# Side-chain preferences at the interface of a nanobody and a winged helix-turn-helix protein

The starting design was a nanobody (VHH) modelled against the strands and loops near the N-terminus of a winged helix-turn-helix domain-containing protein from Enterobacterales. All structures here were computed, and each effect on binding was judged from a model's assessment of the interface, not measured.

Target sequence: MSPIEEIRFGEWRLYPALRLLLHRETAVQLTTRAFDVLLELIRAEGEPLSKDMLLTRVWGNEVVEENNLQAQISAIRRVLGKDRNLIVTEFGHGYRFAGILHHPSSSSSPQASPLVQSSALLTPLLGRG

Starting nanobody: QVQLVESGGGVVQPGRSLRLSCAASGSTSRIVAMGWYRQAPGKQRELVASIIIGLGSTNYADSVKGRFTISRDNSKNTMYLQMNSLKPEDTAVYYCYAFALYRDPGGDYETETYWGQGTQVTVSS

The predicted pose of the binder on its target:
Amino acid sequence: MSPIEEIRFGEWRLYPALRLLLHRETAVQLTTRAFDVLLELIRAEGEPLSKDMLLTRVWGNEVVEENNLQAQISAIRRVLGKDRNLIVTEFGHGYRFAGILHHPSSSSSPQASPLVQSSALLTPLLGRG
Amino acid sequence: QVQLVESGGGVVQPGRSLRLSCAASGSTSRIVAMGWYRQAPGKQRELVASIIIGLGSTNYADSVKGRFTISRDNSKNTMYLQMNSLKPEDTAVYYCYAFALYRDPGGDYETETYWGQGTQVTVSS
């Protein structure tokens, strides 16, 4: 049985497969869309994602306005509270995640740079990817 | 340690309903989330529905939203999945899961995921 993927940043833990976000030991609520937006930003690992990229990746084939994305960003920031600066607006370009990410394993000891990663970890039970 | 036992699977015609049950026993006080995954032959496991303990909030895969309802009976440590308007694409082995959080002696948190053995749901056209 493979372990559930865990992503850590600061005092937060995110479990994509369980759609669970913890602050310390406490579960924190996000809507489905807010969770998906946060996850896309985290998986971009500090690279900005344009508004159009986020709309396409999270809403897919749906035609939605940019104010729906802005509402999700605001909801994420509200949940993050004092850590709201982890979601950075790149004016004219989109949004990015500015936090330092940790994957709890000995081979992935905390990295000095969140932009340096090895995403080659096999997740055979989740996403084939 | 947590033990999960699913029941309620079977073979049904499209449009019919089934109700799955997941009974949890053992050290259940550490569970922070429970839910259902399913796996069709040759496909990856996918989330069907989840409930976060404490908050009570529920989440559903888009493909089952409006048709499936997750619920919980705290007095019996039992979680249910009501599956209405079943379709052939709902055919899969359904797994109950529980996700638990342990405080280790060093003050950090270790995680544990418990899975049931699965119950087959077959929707034949």

Residues are numbered sequentially along each chain, not by an antibody scheme. The binder's CDR3 supplied most of the interface: Phe99 lay against target Tyr15, Leu18 and Leu20, while Leu101, Arg103 and Tyr109 gathered around target Glu25. CDR2 covered target Leu20 and the loop from Ala27 to Gln29, and the framework reached target Met1, Ala17 and Arg19. Each candidate was made from, and compared with, the best design so far, called the reference.

## CDR3 along the target's strands

The mutation Y109W left predicted binding essentially unchanged. Tryptophan preserved the backbone hydrogen bond to target Arg13 and the packing against target Glu25, but gave up the hydrogen bond that tyrosine had made to Glu25. Binder Phe99 gained contact with target Ile4, while contacts with target Ala17, Arg19 and Gln29 lapsed. The tyrosine hydroxyl appeared dispensable, and the starting design remained the reference.

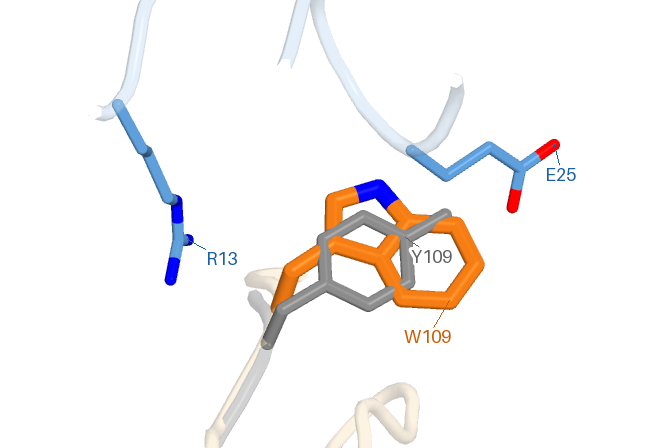
Y109W beside target Arg13 and Glu25, with the old side chain in gray, the new one in orange and target residues in blue. Here and below, any dashes link polar atoms that lie close in one sampled model; the text follows the consensus of the predictions, so the two can differ.

L101N was predicted to stabilize the complex greatly. Leucine had rested against target Leu22 and Glu25. Asparagine let go of Leu22 but stayed against Glu25, hydrogen-bonding to its backbone and to target Arg13. A small amide can both donate and accept hydrogen bonds, which probably suited this polar spot better than a hydrocarbon did.

The binder also shifted. Its Asn59 replaced its Tyr37 as partner to the backbone of target Ala17, its Phe99 reached target Ile4, and its Tyr109 backbone bonded to target Arg8, so some of the gain may have come from the new placement. This candidate became the reference.

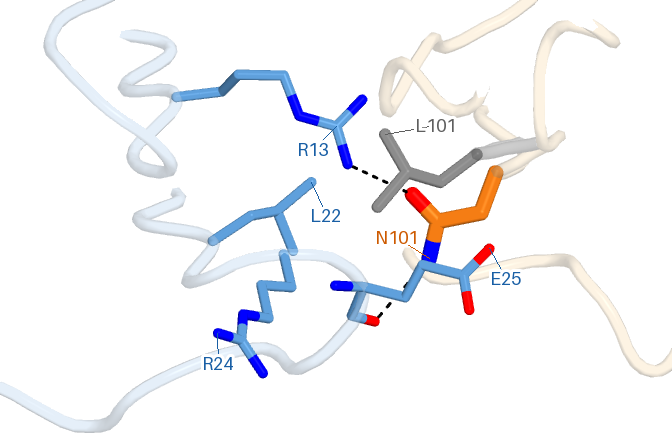
L101N among target Arg13, Leu22, Arg24 and Glu25, with the old binder superimposed on the new pose.

At the base of CDR3, Y97T brought a predicted gain. Tyrosine had leaned on target Leu18, whereas threonine made no lasting contact with the target. The binder moved again, bringing its Leu47 against target Ala17 and its Thr111 into a hydrogen bond with target Arg13, while its Phe99 left target Tyr15 and Leu20. The benefit was presumably indirect, with removal of the ring letting the surfaces settle differently. Y97T was carried forward with L101N.

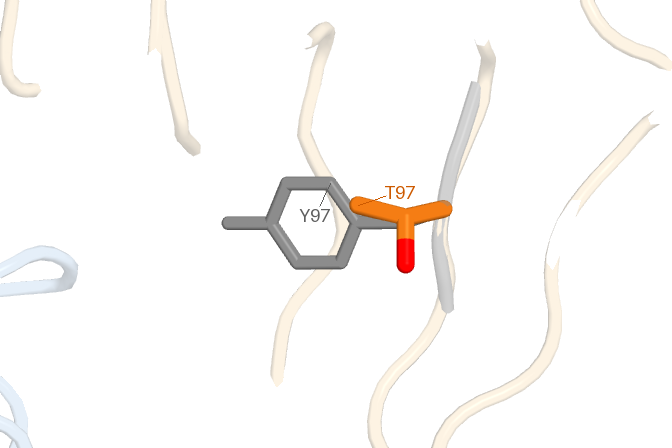
Y97T, with the old binder superimposed on the new pose and no target residue near enough to be drawn.

The calculation disfavored R103N. Binder Arg103, which had formed a salt bridge with target Glu25 in the starting design, still packed against it in the reference, but the shorter asparagine hardly reached it. Length and positive charge may each have been useful beside this acidic residue, and arginine was retained.

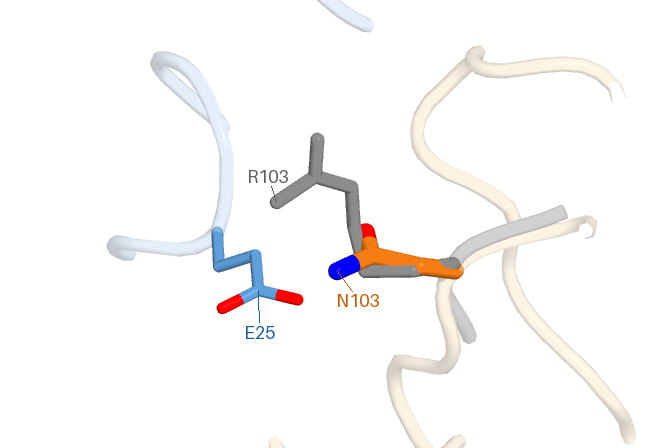
R103N next to target Glu25.

Predicted binding was much weaker with T111Y. Threonine had hydrogen-bonded to target Arg13 and Tyr15, and tyrosine exchanged those bonds for packing against the same residues and target Leu22. In the altered pose, binder Tyr109 gained hydrogen bonds to target Arg13 and Glu25, but binder Asn101 lost its own. The ring seems to have disrupted a polar network that added packing could not replace, and the mutation was dropped.

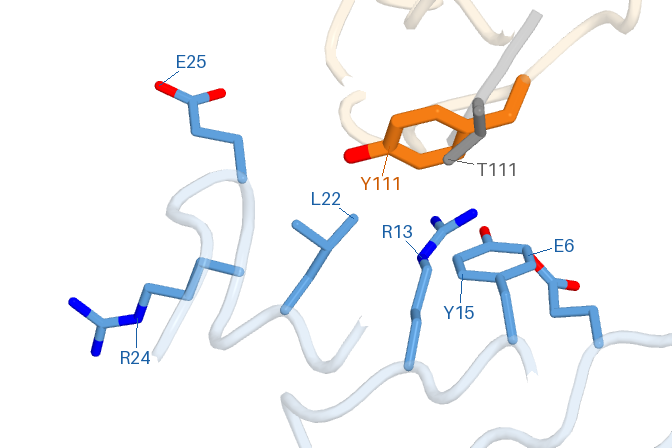
T111Y with nearby target residues, including Arg13, Tyr15 and Leu22.

## The CDR2 flank and the center of the CDR3 contact

N59F, in CDR2, was expected to hurt severely. Asparagine had hydrogen-bonded to the backbone of target Ala17 and lain against target Arg19. With phenylalanine, the binder could not be placed reliably, so its contacts were unknown. A phenyl ring cannot make that hydrogen bond and needs more room, either of which might explain the loss. The reference stood.

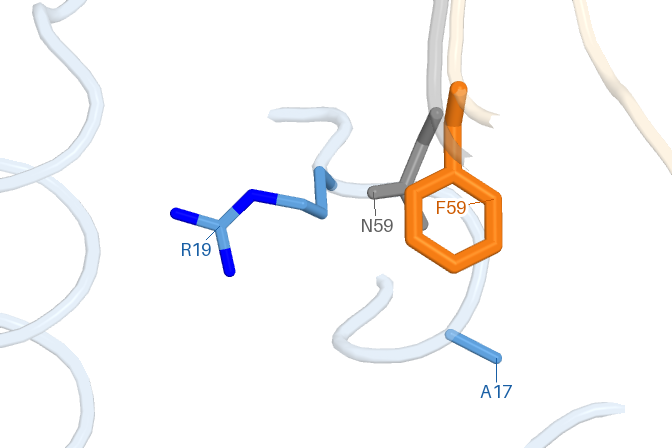
N59F beside target Ala17 and Arg19.

Back in CDR3, N101R produced a large predicted loss and was set aside. No dependable pose emerged to show what became of asparagine's hydrogen bonds to target Arg13 and the Glu25 backbone. Arginine was plausibly too long for the site, and it would have brought a positive charge close to that of target Arg13.

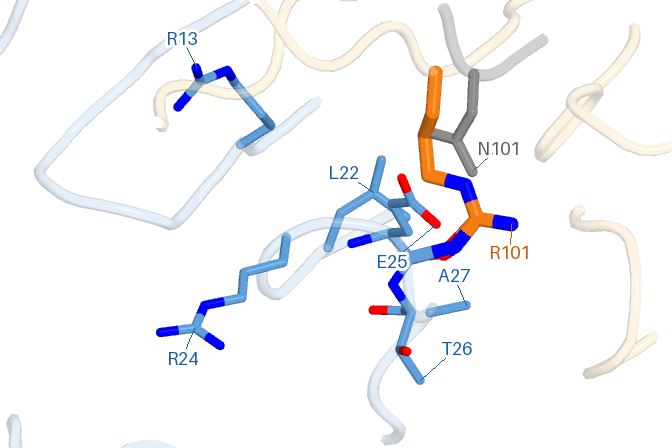
N101R with target Arg13, Leu22 and the stretch from Arg24 to Ala27.

N101W was predicted to destabilize the complex markedly. Tryptophan still lay against target Glu25, but lacked asparagine's hydrogen bonds. As the binder shifted, its Glu110 and Thr111 also lost their bonds to target Arg13, which new contacts from its Arg45 and Tyr109 apparently did not offset. Asparagine stayed, and its advantage over leucine, arginine and tryptophan suggested that the site called for a side chain both compact and polar.

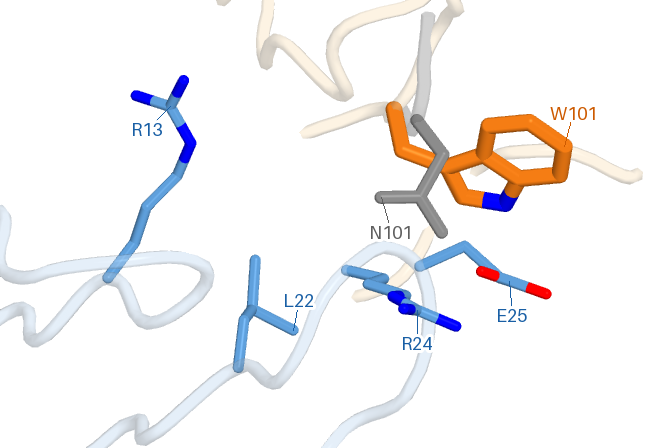
N101W among target Arg13, Leu22, Arg24 and Glu25.

F99L was favored by the calculation. Phenylalanine had touched target Ile4 and Leu18, while leucine kept Leu18 and traded Ile4 for Tyr15. Binder Arg45 and Tyr95, both in the framework, now met target Met1. The backbone hydrogen bond of binder Tyr109 moved from target Arg8 to Arg13, and binder Thr111 lost its bond to Arg13. A smaller, branched side chain may have fitted this hydrophobic patch more comfortably than a rigid ring. The reference now carried Y97T+F99L+L101N.

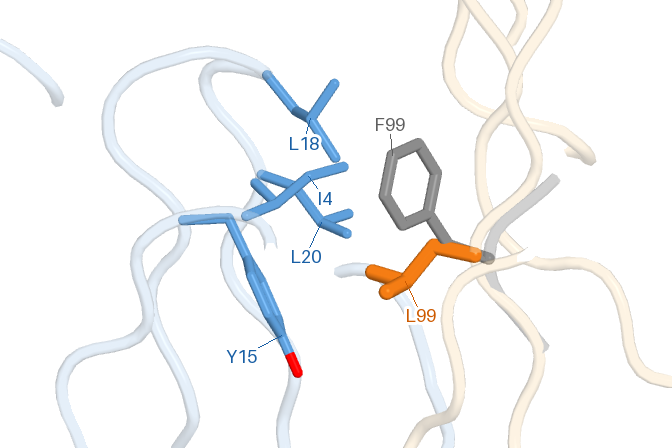
F99L with target Ile4, Tyr15, Leu18 and Leu20.

## The target's short helix and neighboring strands

The CDR2 mutation S50L made predicted binding far weaker. Serine had sat against target Leu18, in a short helical segment, and the leucine candidate yielded no trustworthy arrangement of the complex. Although a hydrophobic partner for Leu18 might seem attractive, there was possibly too little space for one this large. Serine was kept.

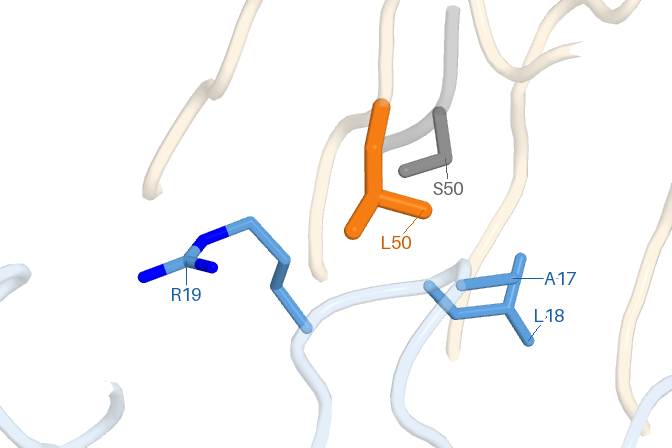
S50L near target Ala17, Leu18 and Arg19.

T111W was strongly disfavored by the calculation. In this reference, threonine hydrogen-bonded to target Glu6 and Tyr15, whereas tryptophan left the binder's position uncertain. Taken with the tyrosine result, this implied that a small hydroxyl-bearing residue suited the site and that bulky aromatic rings did not. The reference was unchanged.

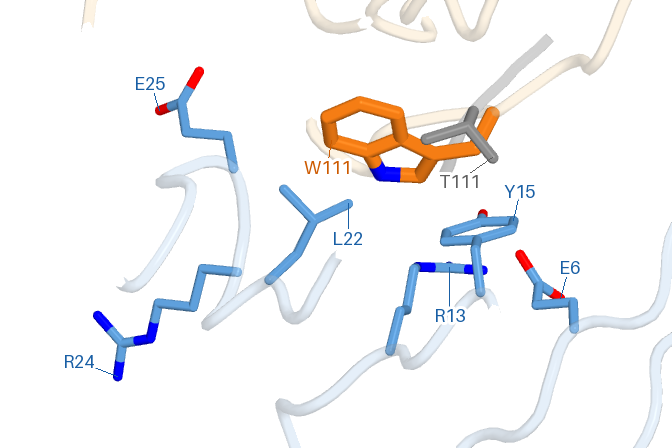
T111W with surrounding target residues, including Glu6, Arg13 and Tyr15.

E110H gave neither a predicted gain nor a loss. Histidine gave up glutamate's salt bridge with target Arg8 but preserved the backbone hydrogen bond to target Arg13, while the backbone of binder Tyr109 switched from Arg13 to Arg8. Either the salt bridge contributed little, as is common for exposed ion pairs, or the rearrangement compensated for it. Glutamate remained in the reference.

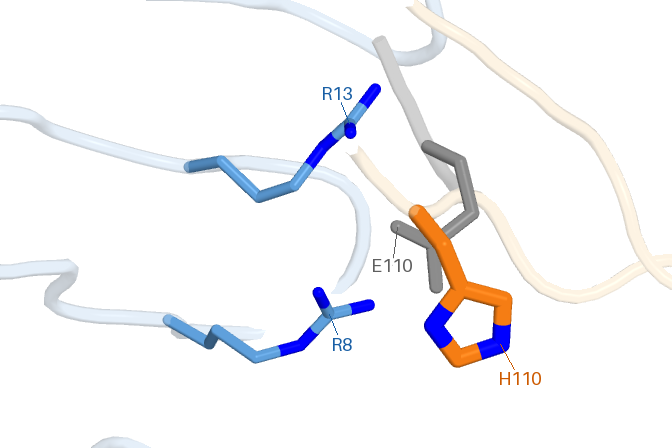
E110H beside target Arg8 and Arg13.

## The rim from target Leu22 to Gln29

The calculation was indifferent to Y102Q. Tyrosine and glutamine alike only grazed target Glu25, and a new salt bridge between binder Glu110 and target Arg13 brought no evident benefit. This CDR3 side chain probably lay too far outside the interface to matter much, and the mutation was not adopted.

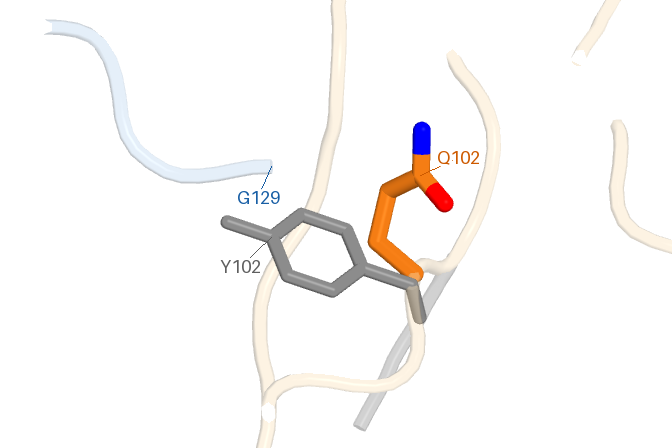
Y102Q with target Gly129, the old binder superimposed on the new pose.

In CDR1, V32W led to a large predicted loss and was discarded. Valine had nestled against target Leu22, but with tryptophan the model found no convincing way to seat the binder. Crowding by the much larger indole was a reasonable inference, though no contacts were available to confirm it.

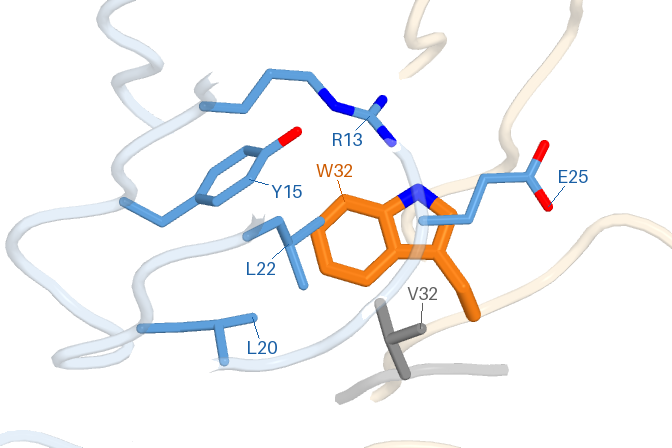
V32W with target Arg13, Tyr15, Leu20, Leu22 and Glu25.

L55F was expected to make little difference. Leucine, in CDR2, had lain along target Ala27 and Gln29, and phenylalanine extended this contact to Val28. Binder Arg103 also formed a salt bridge with target Glu25. The loop evidently accommodated either hydrophobic residue, but the contacts did not explain why these additions failed to help. Leucine was retained.

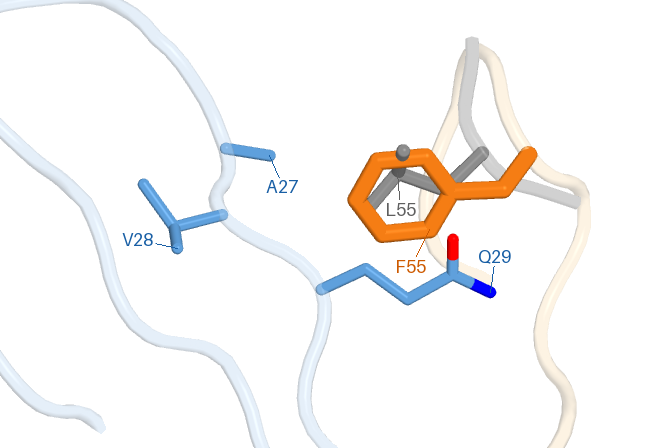
L55F along target Ala27, Val28 and Gln29.

## The interface as a whole

The best design overall was Y97T+F99L+L101N. Its interface was modelled with confidence, and its predicted binding was much stronger than that of the starting design.

Final nanobody: QVQLVESGGGVVQPGRSLRLSCAASGSTSRIVAMGWYRQAPGKQRELVASIIIGLGSTNYADSVKGRFTISRDNSKNTMYLQMNSLKPEDTAVYYCTALANYRDPGGDYETETYWGQGTQVTVSS

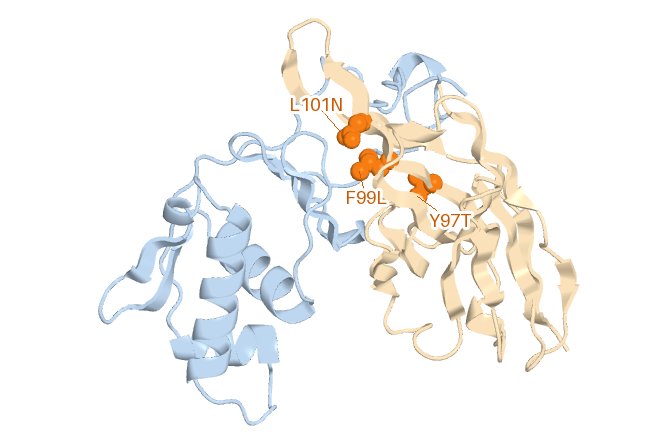
The final complex, with the target in pale blue, the binder in pale orange and the side chains that differ from the start as orange spheres.

The predictions favored a binder with small polar residues at the center of the interface: Asn101 bonding to the backbone of target Glu25, Thr111 to target Glu6 and Tyr15, and, on the flank, Asn59 to the backbone of target Ala17. The binder's backbone at positions 109 and 110 held target Arg13, and each position tolerated the replacement tried, as did 55 and 102. At binder position 103, near target Glu25, arginine was preferred to asparagine.

For packing, the calculation favored moderate size, with leucine at binder position 99 against target Tyr15 and Leu18, and threonine instead of tyrosine at 97. Binder Val32, Ser50 and Ile52 met target Leu22, Leu18 and Leu20, respectively, while framework residues covered target Met1 and Ile4. The main thing to avoid was added bulk at binder positions 32, 50, 59, 101 and 111, where every enlargement tried was predicted to weaken binding greatly.